Nanobody variants at a modelled interface with CutA

Target, the divalent-cation tolerance protein CutA from Burkholderiaceae: MSENATVNPSKLLVVITSLPSLEAAKGLARALVEQNLAACVQLTEGIQSIYRWEGKICEEQEVLLAAKTTELKWLEILAFIKNAHPYDLPEILAFAPEQFERQYGKWVESEVNSKS

Starting nanobody (VHH): EVQLLESGGGEVQPGGSLRLSCAASAFILFFMIMSWYRQAPGKQREWVSTIDYDSWIKYAESVKGRFTISRDNAKNTLYLQMSSLRAEDTAVYYCAKVKNIKNQVDEDDPYYWGQGTLVTVKP

Computed backbone of the complex, before any changes:
Amino acid sequence: MSENATVNPSKLLVVITSLPSLEAAKGLARALVEQNLAACVQLTEGIQSIYRWEGKICEEQEVLLAAKTTELKWLEILAFIKNAHPYDLPEILAFAPEQFERQYGKWVESEVNSKS
Amino acid sequence: EVQLLESGGGEVQPGGSLRLSCAASAFILFFMIMSWYRQAPGKQREWVSTIDYDSWIKYAESVKGRFTISRDNAKNTLYLQMSSLRAEDTAVYYCAKVKNIKNQVDEDDPYYWGQGTLVTVKP
């Protein structure tokens, strides 16, 4: 009996966005997990964002949100974050890990494919 | 497409109460900075109240103690409970999503407006 099945696992994504407060970030993080759009969401406080806006250099503290999900969920998580983000022009970036631990990757896939 | 639909306006006697509603589509209202404004005939639009994503609430001095802003996340709806109404509260009331472009908030120029709902307090 030949094995001709090719396992083509979904690529993992880490989706990041920055939020204006910890409370806002916790709200979005909880919603992402509850909607099965992310398996895990990590929040990092104390980041400084420096940028130019209308000719001025702005500095603000923000909270970085990092959501662990899959490539297949990208359009869904992108749309959700846009609709739930307090900014009209939110930073939303996705990074695909080149390497990841296999059982962790399977867990992420399982969680975002779960019915809630 | 973003839409904001106000309702609940009408005629009321001085001292009466009304509750205005604003139903939102295409965004989750709970996570936004949302405001009520009003415009009396022949006057400029004035800010009434704001609620933000951290549930901080502000009121214009002219309505403080009489109006209460709130929201229902399940219905994606913003409310303005008005009590002790006076003739000077007569106006078209608008709900709006406040501009917050990369944390640069502009309450004087909201991003989206509803069509408005008329409140008339009889003299």
């Amino acid at each position: 009996m030949s094995e001709n099945a090719t396992v083509n696992p979904s690529k993992l994504l880490v989706v990041i966005t920055s939020l204006p407060s910890l409370e806002a970030a916790k709200g979005l993080a909880r919603a992402l997990v509850e909607q099965n759009l992310a398996a895990c969401v990590q929040l990092t406080e104390g980041i400084q964002s420096i940028y130019r806006w209308e000719g001025k250099i702005c500095e603000e503290q923000e909270v970085l949100l990092a959501a662990k999900t899959t490539e297949l969920k990208w359009l869904e998580i992108l749309a959700f974050i846009k609709n739930a983000h307090p900014y009209d022009l939110p930073e939303i970036l996705a990074f695909a890990p080149e390497q990841f631990e296999r059982q962790y990757g399977k867990w992420v896939e399982s969680e975002v494919n779960s019915k809630s | 497409e973003v839409q904001l639909l106000e309702s609940g306006g009408g005629e009321v006697q001085p001292g009466g109460s009304l509750r205005l509603s604003c139903a939102a589509s295409a965004f989750i209202l709970f996570f936004m900075i949302m405001s009520w404004y009003r415009q009396a005939p022949g006057k400029q639009r004035e800010w009434v109240s704001t609620i933000d994503y951290d549930s901080w609430i502000k009121y214009a001095e002219s309505v403080k103690g009489r109006f209460t802003i709130s929201r229902d996340n399940a219905k994606n709806t913003l409310y303005l409970q008005m009590s002790s109404l006076r003739a000077e509260d007569t106006a078209v009331y608008y709900c709006a999503k406040v501009k917050n472009i990369k944390n640069q908030v502009d309450e004087d120029d909201p991003y989206y407006w509803g069509q408005g709902t008329l409140v008339t307090v009889k003299p």

All structures and binding effects described here came from structure prediction, and none was measured in a laboratory. Residues were numbered sequentially along each chain, without an antibody numbering scheme, and belong to the nanobody unless assigned to the target.

The site combined a helical face, strands bearing aromatic and acidic side chains, and the target loop H85–L89. In the starting model, I28, F31 and M32 of CDR1 lay against the helical face around target A84. In CDR2, Y53 rested on target P20 and P86, and D54 hydrogen-bonded to target S21. CDR3 ran along the loop and onto the strands, with salt bridges from K97 to target D88 and from K102 to target E62. Each variant was made from, and compared with, the best design at that point, termed the parent.

1. F27L, D54G and N103Y were introduced together, and computed binding went down. In the parent, F27 of CDR1 grazed target N83, D54 hydrogen-bonded to target S21, and N103 of CDR3 hydrogen-bonded to target E60 while lying against target Y87. The variant could not be placed reliably on the target. Removing the polar side chains may have been costly, but the effect could not be assigned to any single mutation.

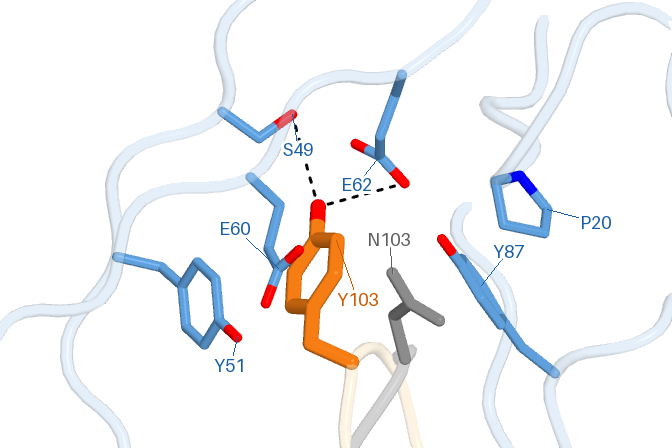
N103Y near target E60, E62 and Y87, with the old side chain in gray, the new one in orange and target residues in blue. Dashes in these pictures mark polar contacts in a single prediction; some don't hold up in repeat predictions, and the text doesn't count them.

2. With D106Y in CDR3, computed binding went up. The aspartate had made no consistent contact, whereas the tyrosine reached target W53 and E54 and hydrogen-bonded to them. The gain could have reflected these bonds, the aromatic ring, or the removal of a negative charge facing an acidic surface. This variant became the parent.

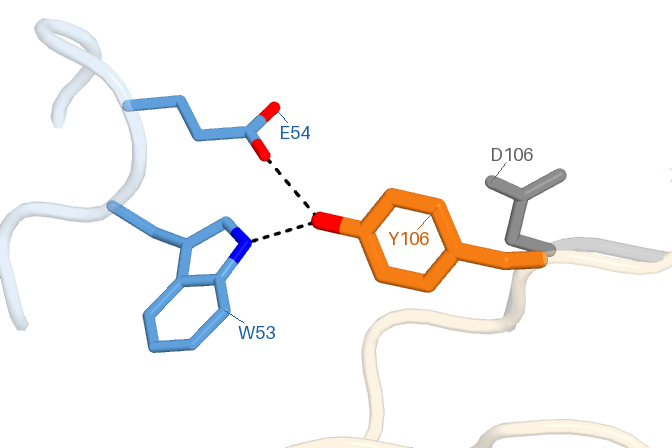
D106Y beside target W53 and E54.

3. Computed binding went down sharply with the combination F27S, K97L and I101V. The parent's F27 had only brushed target N83, but K97 formed a salt bridge with target D88, and I101 fitted against target W53, D88 and L89. No dependable binding arrangement emerged for the variant. Leucine could not supply the charge and valine offered less hydrophobic surface, both plausible costs, although neither was tested alone.

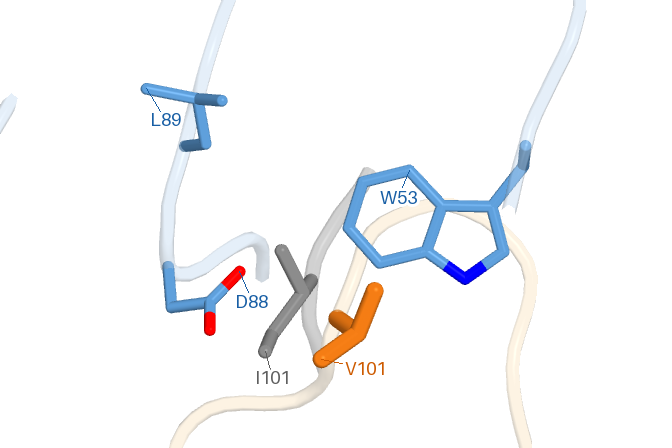
I101V with target W53, D88 and L89.

4. N103R sent computed binding down. Like the asparagine, the arginine lay against target E60 and Y87. It exchanged the hydrogen bond to target E60 for a salt bridge, reached target P20 and hydrogen-bonded to the backbone of target Q61. These apparently favorable contacts did not explain the decline, and the parent was retained.

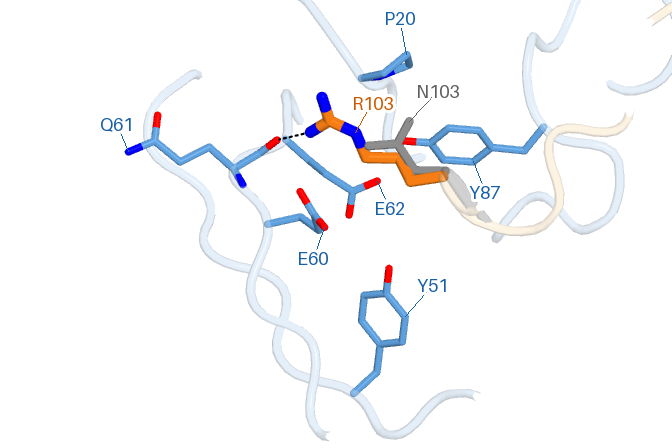
N103R among target P20, E60, Q61 and Y87.

5. For N103I, computed binding went down by a large margin. The parent's amide had hydrogen-bonded to target E60 beside target Y87, and with isoleucine the nanobody's placement became uncertain. A nonpolar side chain that branches close to the backbone was probably a poor neighbor for this carboxylate.

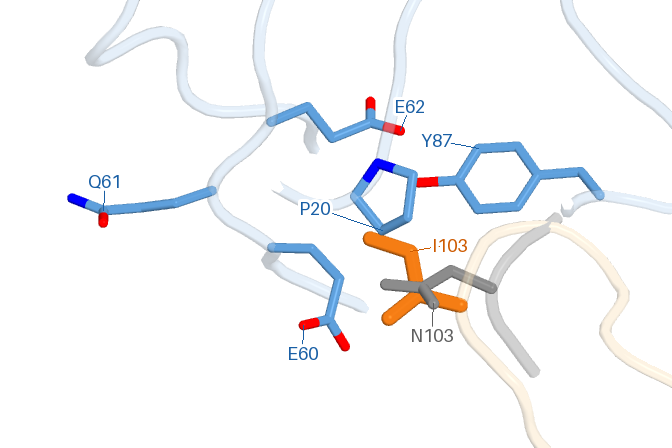
N103I near target E60 and Y87.

6. N103Y, this time alone, also drove computed binding far down. The model gave no trustworthy complex to compare with the asparagine's contacts to target E60 and Y87. Tyrosine can donate a hydrogen bond, but its hydroxyl sits at the end of a rigid ring, so shape may have mattered here as well as polarity.

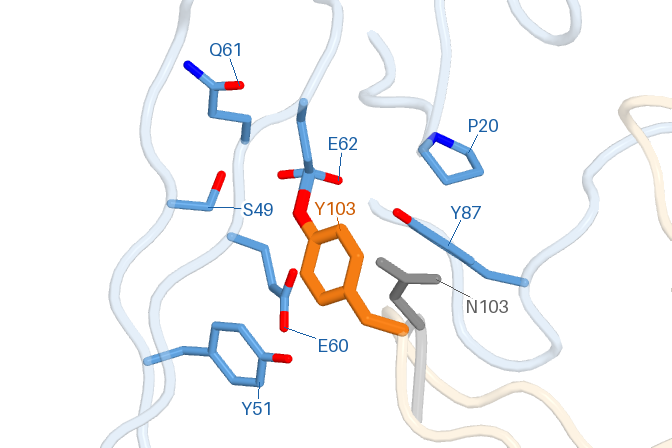
N103Y surrounded by target P20, Y51, E60, E62 and Y87.

7. After the CDR3 mutation Q104I, computed binding went down. Isoleucine preserved the glutamine's contact with target W53 but could not make its hydrogen bond to target Y51. The adjacent N103 also lost its hydrogen bond and packing with target E60. This suggested that the branched, nonpolar residue disturbed how this stretch of CDR3 met the strands.

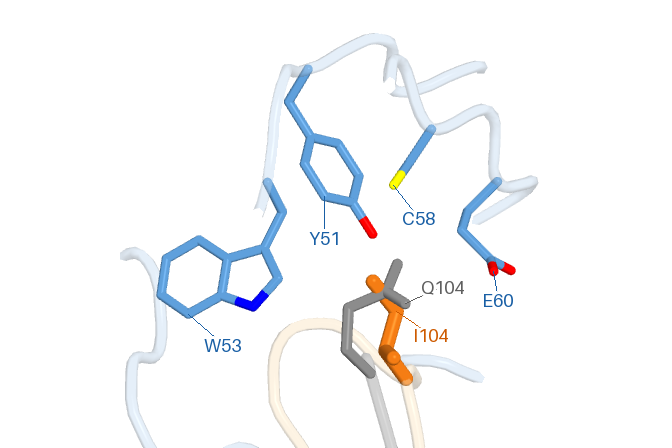
Q104I with target Y51, W53, C58 and E60.

8. Y53D in CDR2 brought computed binding down steeply. The tyrosine had lain against target P20 and P86, and the variant had no well-defined position on the target. Aromatic rings commonly pair well with prolines, and a short, charged aspartate was presumably unable to cover this nonpolar patch.

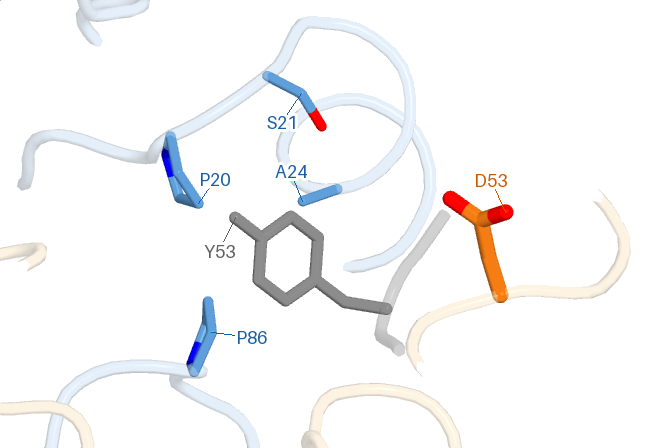
Y53D, with the variant superimposed on the parent's pose, near target P20, S21, A24 and P86.

9. A large drop in computed binding followed N100D in CDR3. The asparagine had hydrogen-bonded to the backbone of target P86 and contacted target Y87, while its own backbone bonded to target D88. The variant could not be modelled in place with any certainty. Because aspartate is nearly the same size, the likeliest cause was its negative charge, introduced beside a backbone carbonyl and the acidic target D88.

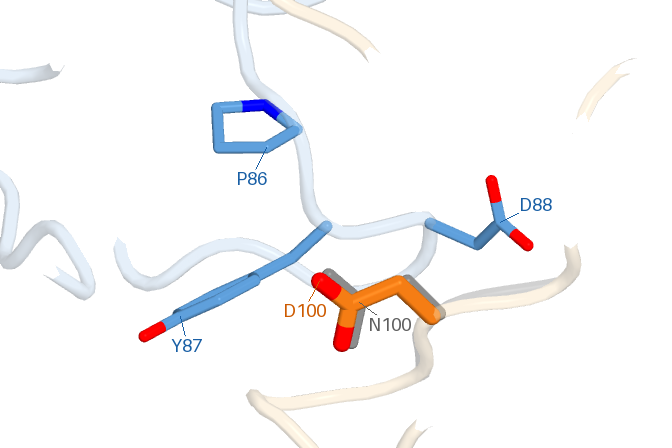
N100D alongside target P86, Y87 and D88.

10. When N100M, Q104R and Y111S were combined in CDR3, computed binding went up substantially. M100 gave up the asparagine's side-chain hydrogen bond but kept the backbone bonding to target D88, and its packing extended from target Y87 to target P20 and P86. R104 contacted target C58, whereas the glutamine had engaged target Y51 and W53. S111 hydrogen-bonded to target D88, which the tyrosine had only skimmed. Elsewhere, K97 gained a hydrogen bond to the backbone of target P86, while I101 lost contact with target L89, K102 its backbone bond to target Y51, and N103 its packing with target Y87. Better nonpolar coverage, added positive charge and the serine's bond could each have contributed, but none was isolated. All three mutations were carried forward.

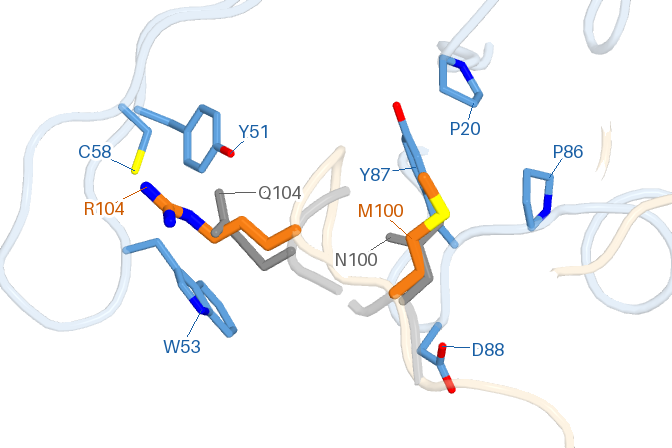
N100M and Q104R with target P20, Y51, W53, C58, P86, Y87 and D88.

11. Computed binding went far down with Y53P. The tyrosine's contacts with target P20 and P86 disappeared, and the proline made no lasting contact of its own. In CDR1, the backbone of A26 also lost its hydrogen bond to target N83. As with aspartate, the result pointed to a need for an aromatic ring, although proline may also have distorted CDR2.

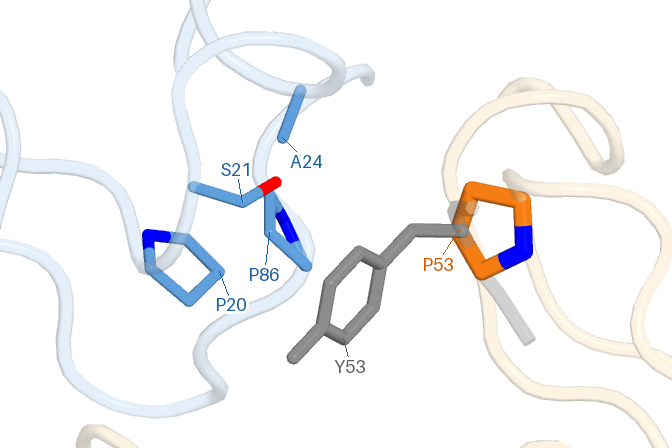
Y53P near target P20, S21, A24 and P86.

12. The variant carrying A26G, K99P and S111H saw computed binding go down. G26 kept only a glancing contact with target N83 in place of a backbone hydrogen bond, and H111 lost the serine's bond to target D88. Position 99 remained at the margin of target D88. The hydrogen bond from K97 to target P86, a backbone bond from M100 to target D88 and the packing of F27 against target N83 were also lost. New contacts of I28 with target A84 and Y106 with target W53 evidently did not compensate. A weakened hydrogen-bond network was a plausible cause, though the mutations' separate effects remained unknown.

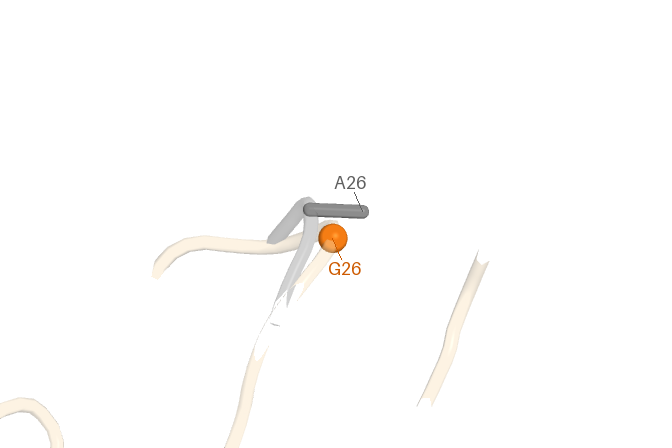
A26G, with no target residue near enough to be drawn.

13. With Y53W, computed binding went down. The tryptophan kept the tyrosine's contacts with target P20 and P86, reached target A24 and hydrogen-bonded to target S21. However, the nanobody's D54 lost its own bond to target S21 and came up against target E23, placing like charges together. The larger ring thus appeared to preserve the packing at its neighbor's expense.

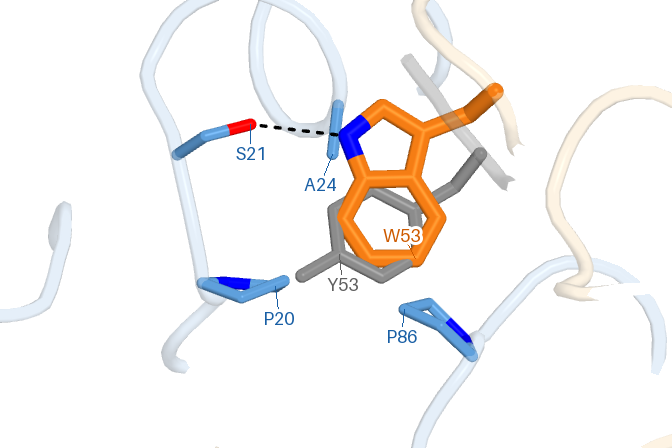
Y53W beside target P20, S21, A24 and P86.

14. K102P in CDR3 moved computed binding down. The lysine had lain along target Y51, E62 and Y87 and formed a salt bridge with that glutamate, whereas proline contacted only target Y51 and W53. M100 also parted from target P20 and R104 from target C58, although N103 regained packing with target Y87. Loss of the charge pair, perhaps with a change in loop shape, was the probable cause.

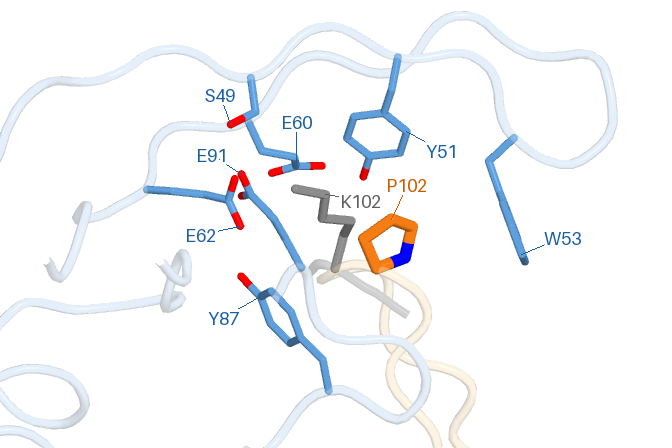
K102P among target Y51, W53, E62 and Y87.

15. Computed binding likewise went down for K102W. Tryptophan stayed against target Y51 and E62 but lacked the salt bridge and the contact with target Y87, and the backbone bond from A26 to target N83 was lost. Together with the proline result, this suggested that nonpolar contact could not replace a positive charge at the end of a flexible chain.

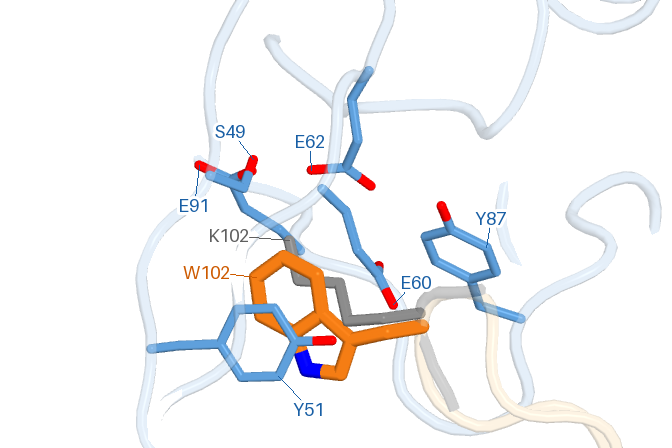
K102W near target Y51, E62 and Y87.

16. N103R was tested again, now in the parent containing M100, R104 and S111, and computed binding went up. In this parent, the asparagine touched target E60 and hydrogen-bonded to target Y87. Arginine lay against target P20, E60 and Y87, bonding through its backbone to target E60 and through its side chain to the backbone of target Q61. These contacts resembled those of variant 4 and did not by themselves explain the reversal. The intervening mutations may have reshaped CDR3, and the asparagine no longer had a hydrogen bond to target E60 to lose. This variant became the parent.

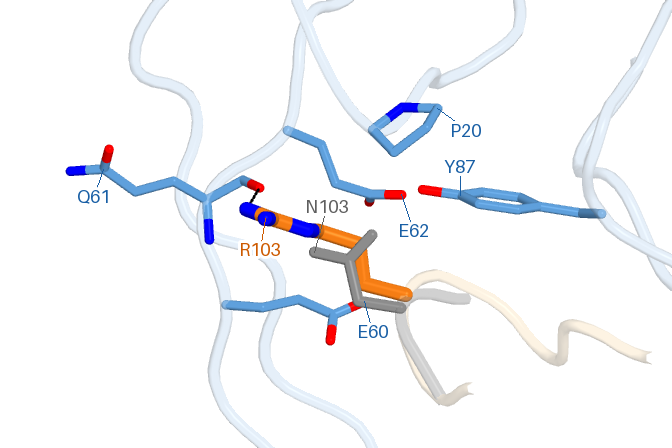
N103R with target P20, E60, Q61, E62 and Y87.

17. F30Q in CDR1 left computed binding essentially unchanged. Neither phenylalanine nor glutamine engaged the target consistently, in keeping with a position outside the interface. R103 lost its packing with target Y87 and R104 with target W53, at no evident cost. The mutation was not kept.

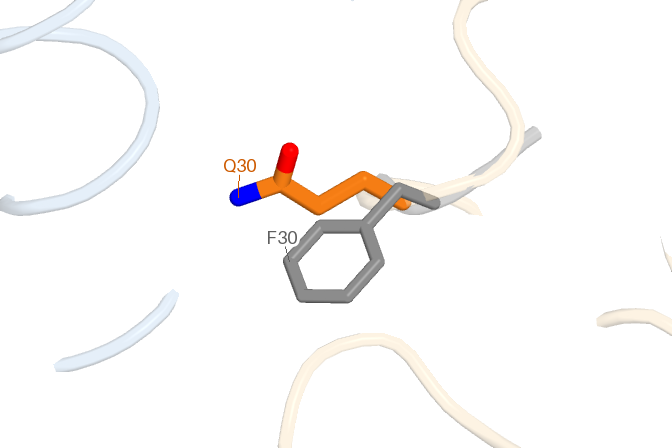
F30Q, with no target residue within drawing range.

18. On introducing K99N in CDR3, computed binding went down. In this parent the lysine rested against target D88, which the shorter asparagine scarcely reached. No salt bridge had been modelled at this position, but both the length of lysine and its positive charge may have suited the acidic surroundings.

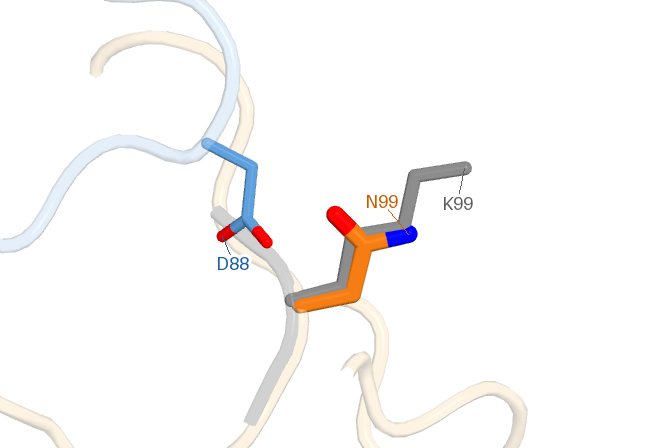
K99N next to target D88.

19. Computed binding held about level with Y106F. Without the hydroxyl, the hydrogen bonds to target W53 and E54 were lost, and the ring made only slight contact with target W53. The gain in variant 2 therefore probably owed more to removing the aspartate or adding a ring than to those bonds. The parent kept Y106.

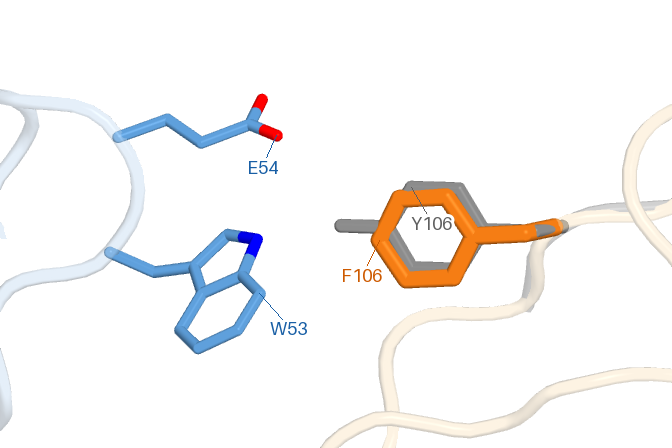
Y106F beside target W53 and E54.

The best design overall was variant 16: EVQLLESGGGEVQPGGSLRLSCAASAFILFFMIMSWYRQAPGKQREWVSTIDYDSWIKYAESVKGRFTISRDNAKNTLYLQMSSLRAEDTAVYYCAKVKMIKRRVYEDDPSYWGQGTLVTVKP

It carried N100M, N103R, Q104R, D106Y and Y111S, all in CDR3. Its computed binding was far above that of the starting nanobody, and its interface was predicted with confidence.

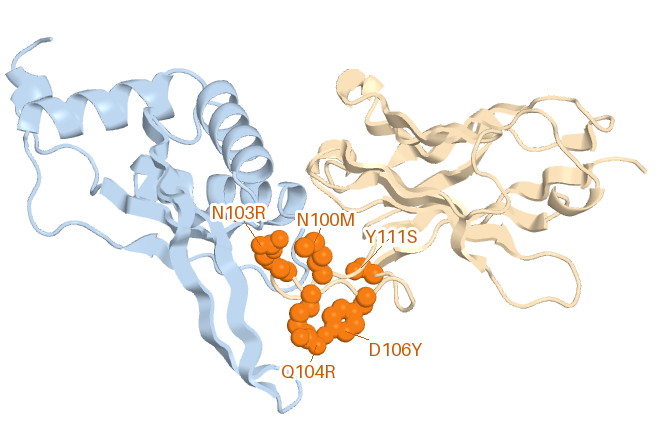
The whole final complex, with the target in pale blue, the nanobody in pale orange and the side chains that differ from the start as orange spheres.

Overall, the predictions favored a CDR3 that paired its backbone with the target loop and presented long, basic side chains to the acidic surface. Target D88 was central, meeting K97 through a salt bridge, K99 through packing, and S111 and the backbone of M100 through hydrogen bonds. Single mutations supported lysine at 99 and at 102, where it paired with target E62. Arginine at 103, beside target E60 and Q61, was favored only once M100, R104 and S111 were present. Those three were supported as a set, comprising a flexible nonpolar residue against target P20, P86 and Y87, an arginine along target W53 and C58, and a small hydroxyl group at target D88. Tyrosine and phenylalanine served about equally at 106.

Outside CDR3, the predictions favored tyrosine at 53, against the patch around target P20, with D54 left free to bond to target S21. The hydrophobic residues I28, F31 and M32 covered the helical face and I101 met target W53, although none was varied alone, while position 30 tolerated glutamine. The changes to avoid for computed binding were aspartate at 53, 100 or 106, proline or tryptophan at 53 or 102, asparagine at 99, isoleucine at 103 or 104, and tyrosine at 103.